# Fitting a minibinder to UPF0235 protein ENN85_05620

The binder covers a patch of strands and neighboring loops on UPF0235 protein ENN85_05620 from Methanomicrobiales. This surface presents arginines, prolines, a tryptophan and exposed backbone groups. Our 93-residue minibinder meets it mainly with its first and fourth helices.

Target sequence: MFAQAIQEDETGAIISLDVSPGARKDRFPAGYNEWRKSISCQIRAPPVEGKANKAIQAAVASALGVPKADVAIISGATSSQKRVRIEMMTKDEVIARLSPAFAPGHAP

Starting binder: SEEEEEFEYYALQYAINNLYRDIIEMAAEYGPEMARVGLELGSKLKSAISAGASEEEALRVLDSFKSIFAEKGLEDLFNNIRSQIEQLYDAYA

Structure prediction before any mutation:
Amino acid sequence: MFAQAIQEDETGAIISLDVSPGARKDRFPAGYNEWRKSISCQIRAPPVEGKANKAIQAAVASALGVPKADVAIISGATSSQKRVRIEMMTKDEVIARLSPAFAPGHAP
Amino acid sequence: SEEEEEFEYYALQYAINNLYRDIIEMAAEYGPEMARVGLELGSKLKSAISAGASEEEALRVLDSFKSIFAEKGLEDLFNNIRSQIEQLYDAYA
């Protein structure tokens, strides 16, 4: 269940991402990886320097309806696994805003 | 651009290698027999997808292992692998 990708701390919600760089289009959410407990994020940008990070921030911010400045990448040890923090937003708020994309019959 | 086309090639191969690694790691958690199954399945998927297999062709490779997973009670693992294949093709096909 995608909610398992979402945690929170004192400053906001934290989302675990499974990033697909160089994809055909930007899409978030783009699915869920049960093994990695991470929400899939497709970005067109290459996995180099700040380009991938900017694209991730934009895609996540757009999906949640928040400013890009409120989305911070807080870890990305490997190319595919990253974590982002959403300032001043609770876990429940993130779940509510992403739930339509995971509804039965909804195209991803 | 030539740079975008080159990265597109690397991105797919990178995704294929990640899928391969994930299958091996997931299967190995269930003992040496499943570790061997994971290596065989992962290698076949990597070879097929790298050679340009369609999503249907890749899923047929996975389906040829369905009974082994079912016998071990690992249907959830099987279904997760299917989902990862589908997401790979959604991203790059």

All structures and binding effects here come from computation, not measurement. Each trial makes substitutions in the working design, the best binder so far, and is compared with it.

## Along the contact helices

Trial 1 is Tyr14→Leu/Glu25→Lys/Asp90→Glu. Binder Tyr14 hydrogen-bonds to target Ser79, Glu25 forms a salt bridge with target Arg36, and Asp90 engages target Arg27 and Gln42. What do these substitutions do to predicted affinity?

Result: They lower it sharply. Leu14 and Lys25 find no stable partner, and Glu90 only grazes the target. Lost polar contacts probably outweigh new packing on target Trp35, though no single substitution can be blamed.

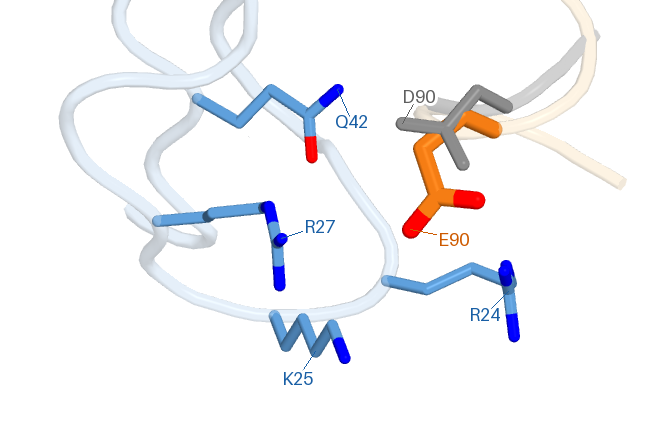
Asp90→Glu, with the old side chain gray, the new one orange, and target Arg24, Lys25, Arg27 and Gln42 blue. Dashes in these pictures mark polar contacts in a single prediction; some don't hold up in repeat predictions, and the text doesn't count them.

Trial 2 is Tyr14→Met/Ala15→Lys/Asn18→Asp. Tyr14 bonds to target Ser79, Ala15 has no lasting contact, and Asn18 brushes target Ser80. Is this variant predicted to strengthen or weaken binding?

Result: It is predicted to strengthen binding and becomes the working design. Met14 rests on target Pro47, and binder Asp18 hydrogen-bonds to target Ser80. Lys15 pairs with target Asp18, bonds to the target's Val19 backbone and lies against its Ser20. Any of these may contribute.

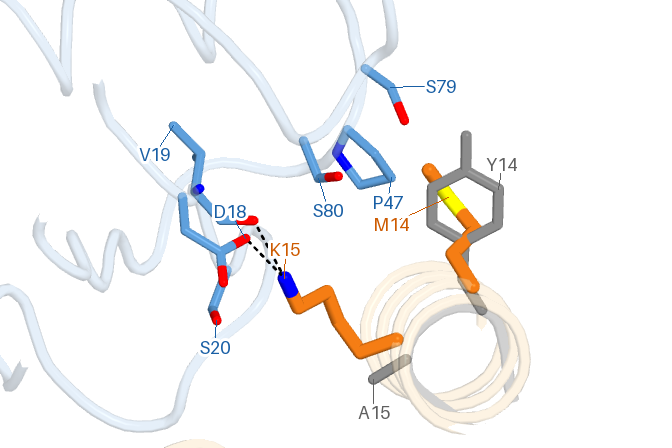
Ala15→Lys and Tyr14→Met with target Asp18, Val19, Ser20, Pro47, Ser79 and Ser80.

Trial 3, Asp76→Lys, reverses a fourth-helix charge that has no regular target partner. Does the variant gain or lose affinity?

Result: Neither; predicted affinity is about the same, and Asp76 stays. Lysine also remains clear of the target, which probably explains the indifference.

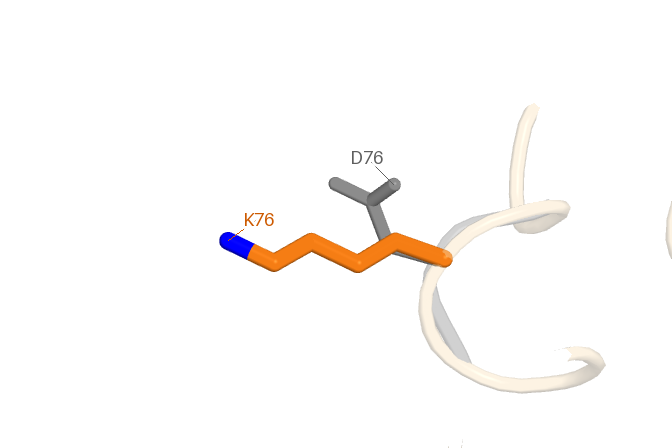
Asp76→Lys, with no target residue close enough to draw.

Trial 4 is Gln84→Tyr. This fourth-helix glutamine hydrogen-bonds to the target's Tyr32 backbone and Asn33. What does tyrosine do to predicted affinity?

Result: It lowers it. The ring leans on target Trp35, but that packing apparently cannot replace the amide's hydrogen bonds.

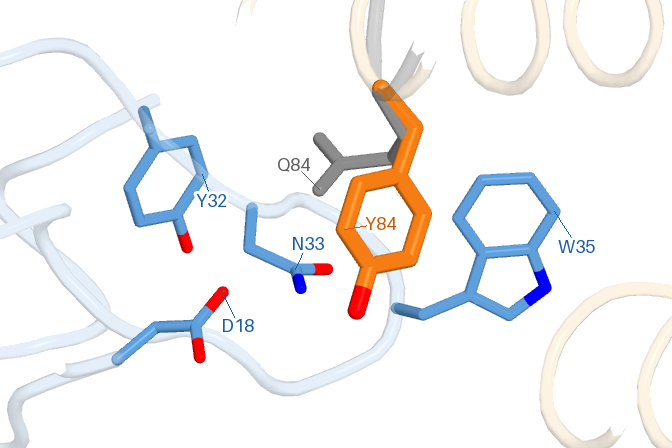
Gln84→Tyr with target Tyr32, Asn33 and Trp35.

Trial 5, Glu25→Val, changes a first-helix residue paired with target Arg36. Should we expect stronger or weaker binding?

Result: Predicted binding weakens. Valine makes no lasting contact, and binder Asp18 loses its bond to target Ser80. The acid's attraction to arginine appears useful here.

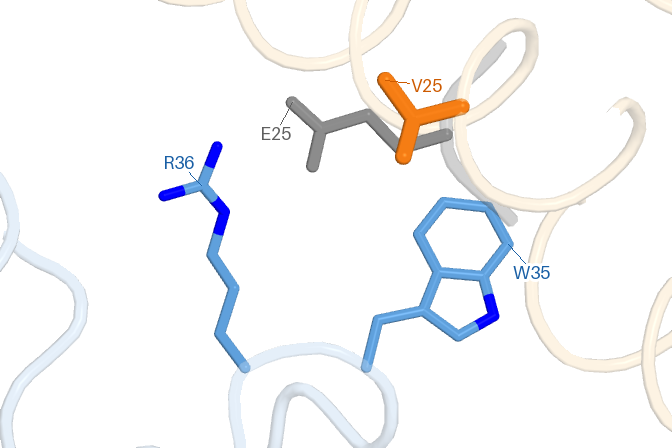
Glu25→Val with target Trp35 and Arg36.

Trial 6 is Asp18→Phe/Asp22→Leu/Glu29→Gln/Ala93→Gly. Binder Asp18 bonds to target Ser80, Asp22 pairs with target Arg36, and the Ala93 backbone bonds to target Arg24. Glu29 has no firm contact. Is affinity gained or lost?

Result: Much predicted affinity is lost. The binder cannot be placed reliably, so its new contacts are unknown. Putting hydrophobic groups opposite polar partners is a plausible cause.

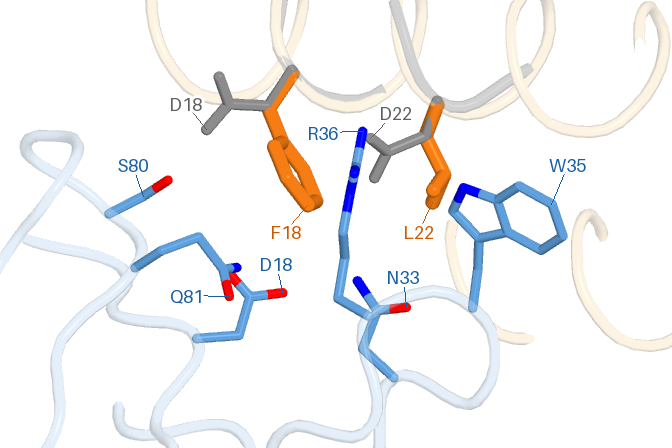
Asp22→Leu and Asp18→Phe, overlaid on the earlier design's pose, with target Trp35, Arg36 and Ser80.

Trial 7, Asp22→Lys, changes only that aspartate paired with target Arg36. What happens to predicted affinity?

Result: It falls steeply, again leaving the binding arrangement uncertain. Lysine would turn attraction to arginine into repulsion, suggesting that Asp22 anchors the first helix.

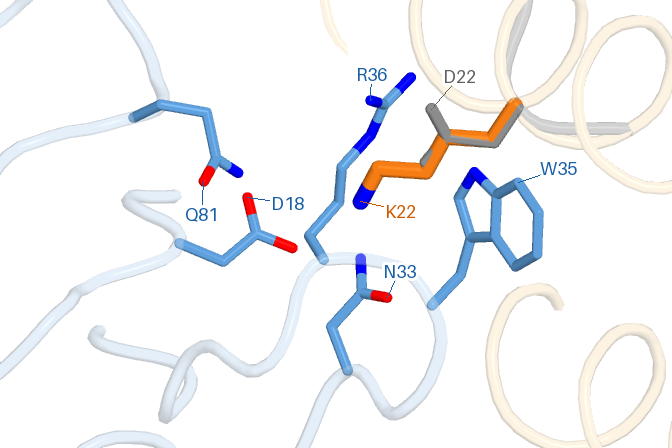
Asp22→Lys, overlaid on the earlier design's pose, with target Asn33, Trp35 and Arg36.

Trial 8 is Glu8→Arg. Early in the first helix, Glu8 skims target Gly22 and Arg24. Does the prediction favor stronger or weaker binding?

Result: Stronger, and Arg8 joins the working design. It hydrogen-bonds to the target's Gly22 backbone, while binder Phe7 regains contact with that glycine. These gains seem to outweigh the nearby positive charge of target Arg24.

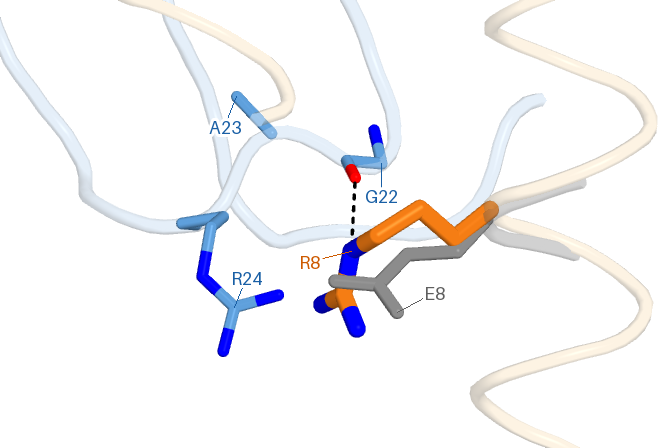
Glu8→Arg with target Gly22, Ala23 and Arg24.

## The target's arginines and strand surface

Trial 9 is Arg21→Glu. Binder Arg21 sits close to another positive residue, target Arg36. Does the variant gain or lose affinity?

Result: It loses a great deal of predicted affinity. Glu21 forms no salt bridge or other stable target contact. The contacts do not explain the loss.

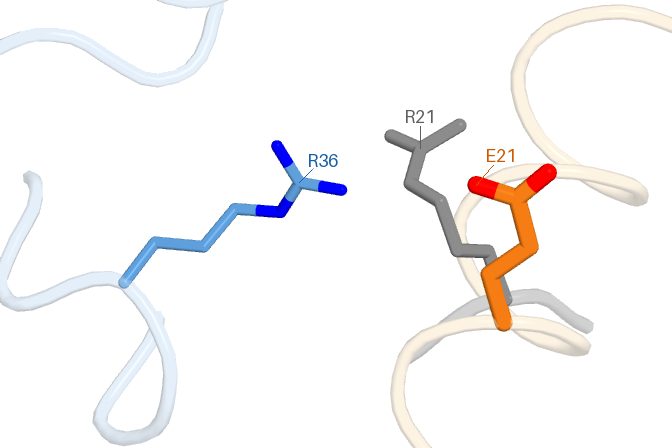
Arg21→Glu with target Arg36.

Trial 10 is Glu4→Val/Gln84→Glu/Asp90→Glu. Glu4 pairs with target Arg44, Gln84 bonds to target Tyr32 and Asn33, and Asp90 engages target Arg27 and Gln42. What does this set do to predicted affinity?

Result: It lowers it. Val4 loses the salt bridge, and Glu84 loses the hydrogen bonds. Glu90 still pairs with target Arg27 but no longer bonds to its Gln42. The cost may be shared among these losses.

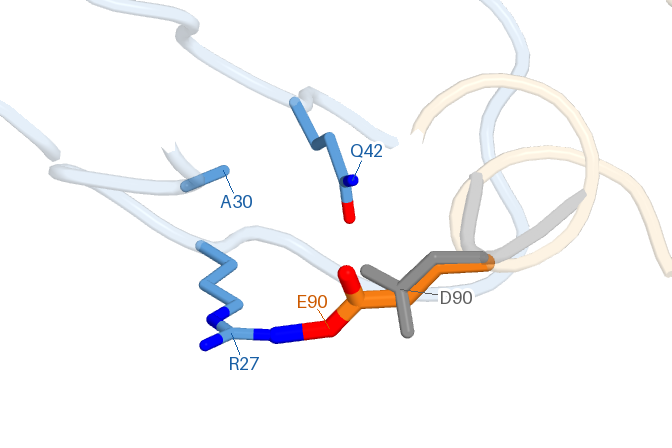
Asp90→Glu with target Arg27, Ala30 and Gln42.

Trial 11 is Arg8→Asn/Asn80→Phe/Gln87→Phe. Arg8 bonds to target Gly22, Asn80 lies against target Glu34 and Trp35, and Gln87 bonds to the target's Tyr32 backbone and Ser40. Will predicted binding strengthen or weaken?

Result: It weakens. Phe80 meets target Trp35, and Phe87 covers target Ala30, Ser40 and Gln42, but Asn8 scarcely reaches the target. Hydrogen bonds vanish at binder positions 8, 84 and 87, and aromatic packing probably fails to compensate.

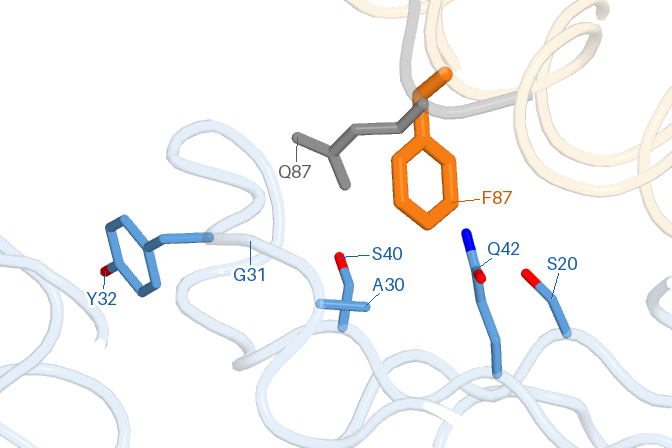
Gln87→Phe with target Ala30, Gly31, Tyr32, Ser40 and Gln42.

Trial 12 is Tyr10→Asp/Arg21→Met/Asp22→Asn/Glu25→Asp. Tyr10 rests on target Pro47. The others surround target Arg36, with Asp22 also touching target Trp35. Is affinity gained or lost?

Result: Predicted affinity is lost. Asp10 and Met21 are out of steady contact, Asn22 offers target Arg36 only a hydrogen bond, and the shorter Asp25 no longer pairs with it. Both charge and reach may matter, though the substitutions are not separated.

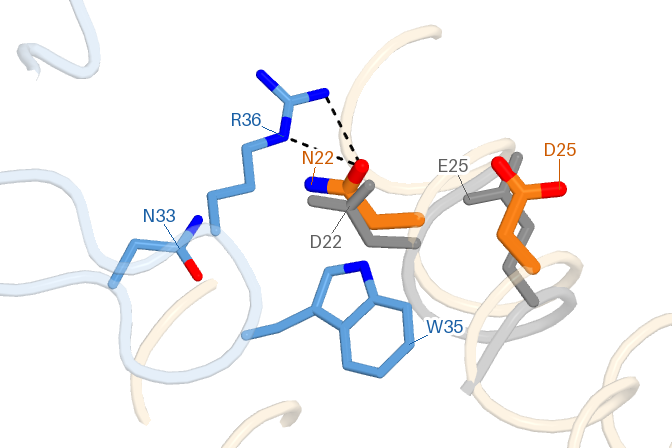
Asp22→Asn and Glu25→Asp with target Asn33, Trp35 and Arg36.

## The proline loops

Trial 13 is Ala11→Val. The alanine's methyl group sits against target Pro21. What does valine do to predicted affinity?

Result: It lowers it greatly, although Val11 touches both target Pro21 and Pro47. A branched side chain may crowd this close approach, and valine also suits helices less well.

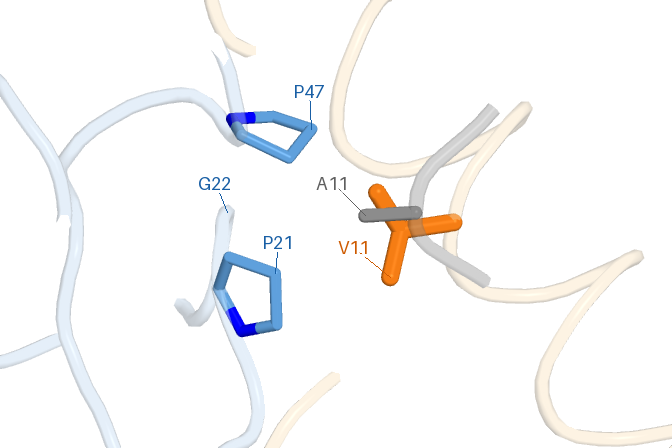
Ala11→Val with target Pro21, Gly22 and Pro47.

Trial 14 is Phe7→Asn/Tyr9→Arg/Ala11→Gly/Phe69→Leu. Phe7 covers target Gly22, Pro46 and Pro47, and Ala11 meets target Pro21. Tyr9 and Phe69 lack regular target contacts. Should binding strengthen or weaken?

Result: It is predicted to strengthen, and all four substitutions enter the working design. Asn7 retains target Pro46, Gly11 only grazes target Pro21, and binder Met14 now reaches that proline. Arg9 and Leu69 stay off the target, and Arg8 loses its backbone bond. Smaller residues may let the helix settle closer, but none can be credited alone.

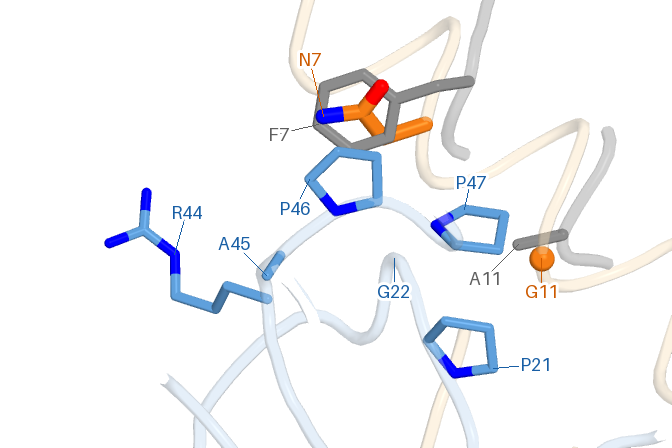
Phe7→Asn and Ala11→Gly with target Pro21, Gly22, Pro46 and Pro47.

## The binder's C-terminal region and the interface rim

Trial 15 is Ala91→Arg. Ala91 lies against target Gln42 and bonds backbone to backbone with target Arg24. Does the variant gain or lose affinity?

Result: It loses heavily in the prediction. Arg91 adds hydrogen bonds to target Ser20, Ser40 and the Ala30 backbone, yet binder Gln84 leaves target Asn33 and Asp22 loses packing against target Arg36. The long side chain may disturb the wider fit.

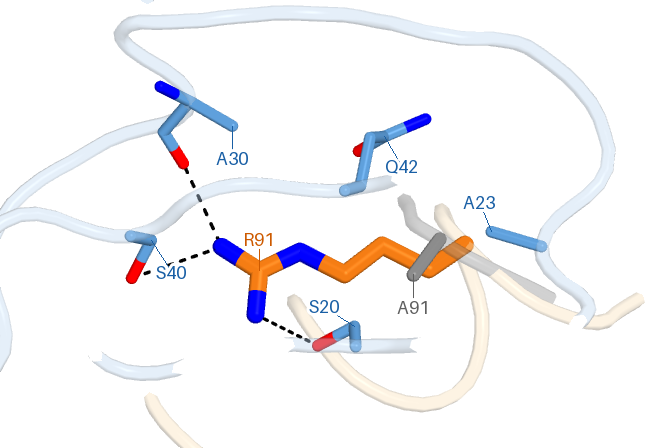
Ala91→Arg with target Ser20, Ala30, Ser40 and Gln42.

Trial 16 is Glu4→Ala/Lys15→Ser/Gln84→Pro/Ala93→Ser. Glu4 and Lys15 pair with target Arg44 and Asp18, respectively. Gln84 bonds to target Tyr32 and Asn33, and Ala93 to target Arg24. What happens to predicted affinity?

Result: It falls. Ser93 preserves the backbone bond, but the other positions lose their polar contacts. Those losses are a likely cause, and proline may also distort the fourth helix.

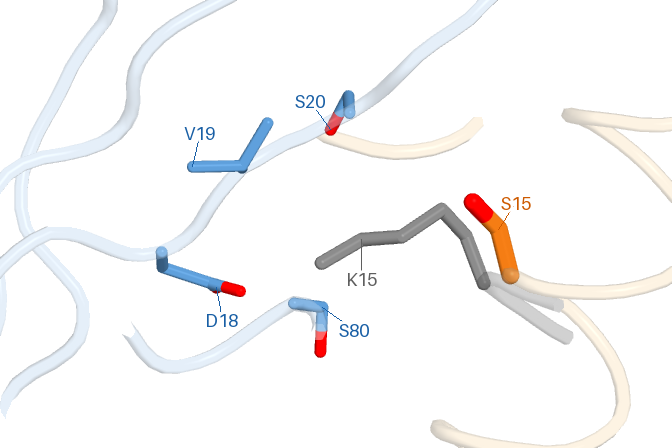
Lys15→Ser with target Asp18, Val19, Ser20 and Ser80.

Trial 17, Ala91→Gly, removes the methyl group from the residue touching target Gln42. Is binding predicted to strengthen or weaken?

Result: Neither; predicted binding stays about the same, and Ala91 is kept. Glycine gives up the packing but retains the backbone bond to target Arg24. Smallness seems more important here than the methyl itself.

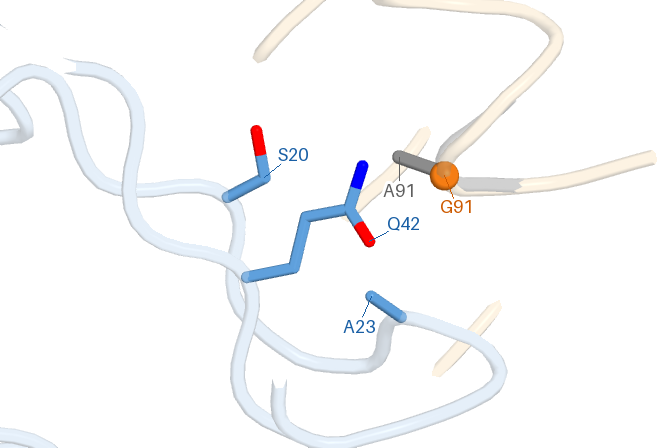
Ala91→Gly with target Ser20, Ala23 and Gln42.

Trial 18 is Tyr92→Asn. The tyrosine lies across target Ser20, Gly22 and Ala23 and bonds to the target's Pro21 backbone. Is affinity gained or lost?

Result: The predicted loss is large. Asn92 makes only a backbone hydrogen bond to target Arg24. It probably lacks both the breadth and the reach that fit tyrosine to this loop.

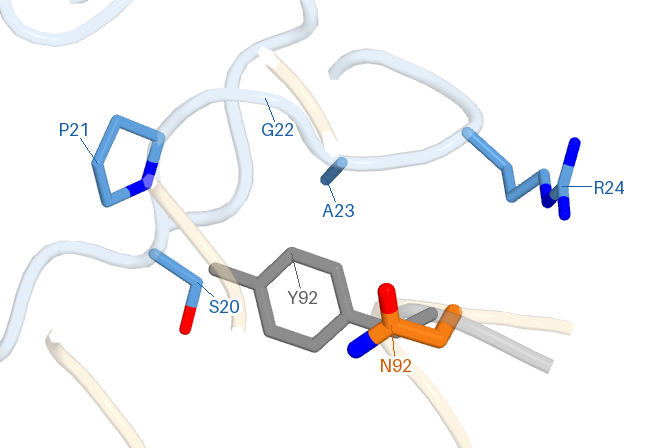
Tyr92→Asn with target Ser20, Pro21, Gly22, Ala23 and Arg24.

Trial 19 is Glu29→Thr. In the working design, Glu29 rests against target Trp35. What does threonine do to predicted affinity?

Result: It leaves it essentially unchanged, and Glu29 stays. Thr29 hardly meets the tryptophan, suggesting that this peripheral contact contributes little.

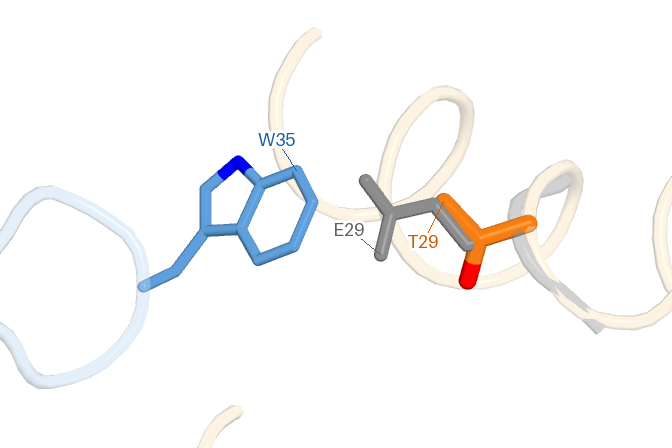
Glu29→Thr with target Trp35.

## The whole interface

The best design comes from trial 14 and is predicted to bind far better than the start. It carries Phe7→Asn/Glu8→Arg/Tyr9→Arg/Ala11→Gly/Tyr14→Met/Ala15→Lys/Asn18→Asp/Phe69→Leu.

Final binder: SEEEEENRRYGLQMKINDLYRDIIEMAAEYGPEMARVGLELGSKLKSAISAGASEEEALRVLDSFKSILAEKGLEDLFNNIRSQIEQLYDAYA

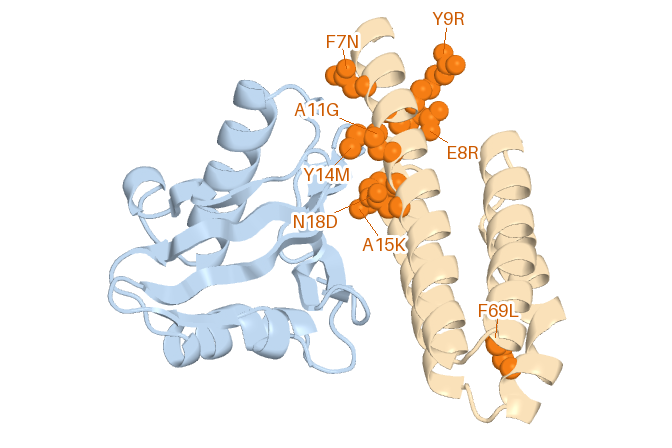
The final complex, with the target pale blue, the binder pale orange and side chains that differ from the start as orange spheres.

So what does this target want? On the binder's first helix, the predictions favor the acids Asp22 and Glu25 facing target Arg36, arginine at 8, and a tiny residue at 11 beside target Pro21. They also favor keeping Arg21, for unclear reasons. Flexible, nonpolar Met14 against the target's prolines and positive Lys15 opposite target Asp18 have support only from combined substitutions.

On the fourth helix, the predictions favor hydrogen-bonding Gln84, a small residue at 91, and aromatic Tyr92 across the target's Ser20 to Ala23 stretch. Combined substitutions also support keeping polar Gln87 and the short acid Asp90.

The predictions disfavor removing or reversing the acids paired with target Arg36, trading the glutamines' hydrogen bonds for aromatic bulk, and enlarging binder positions 11 or 91, even when the larger side chain adds contacts.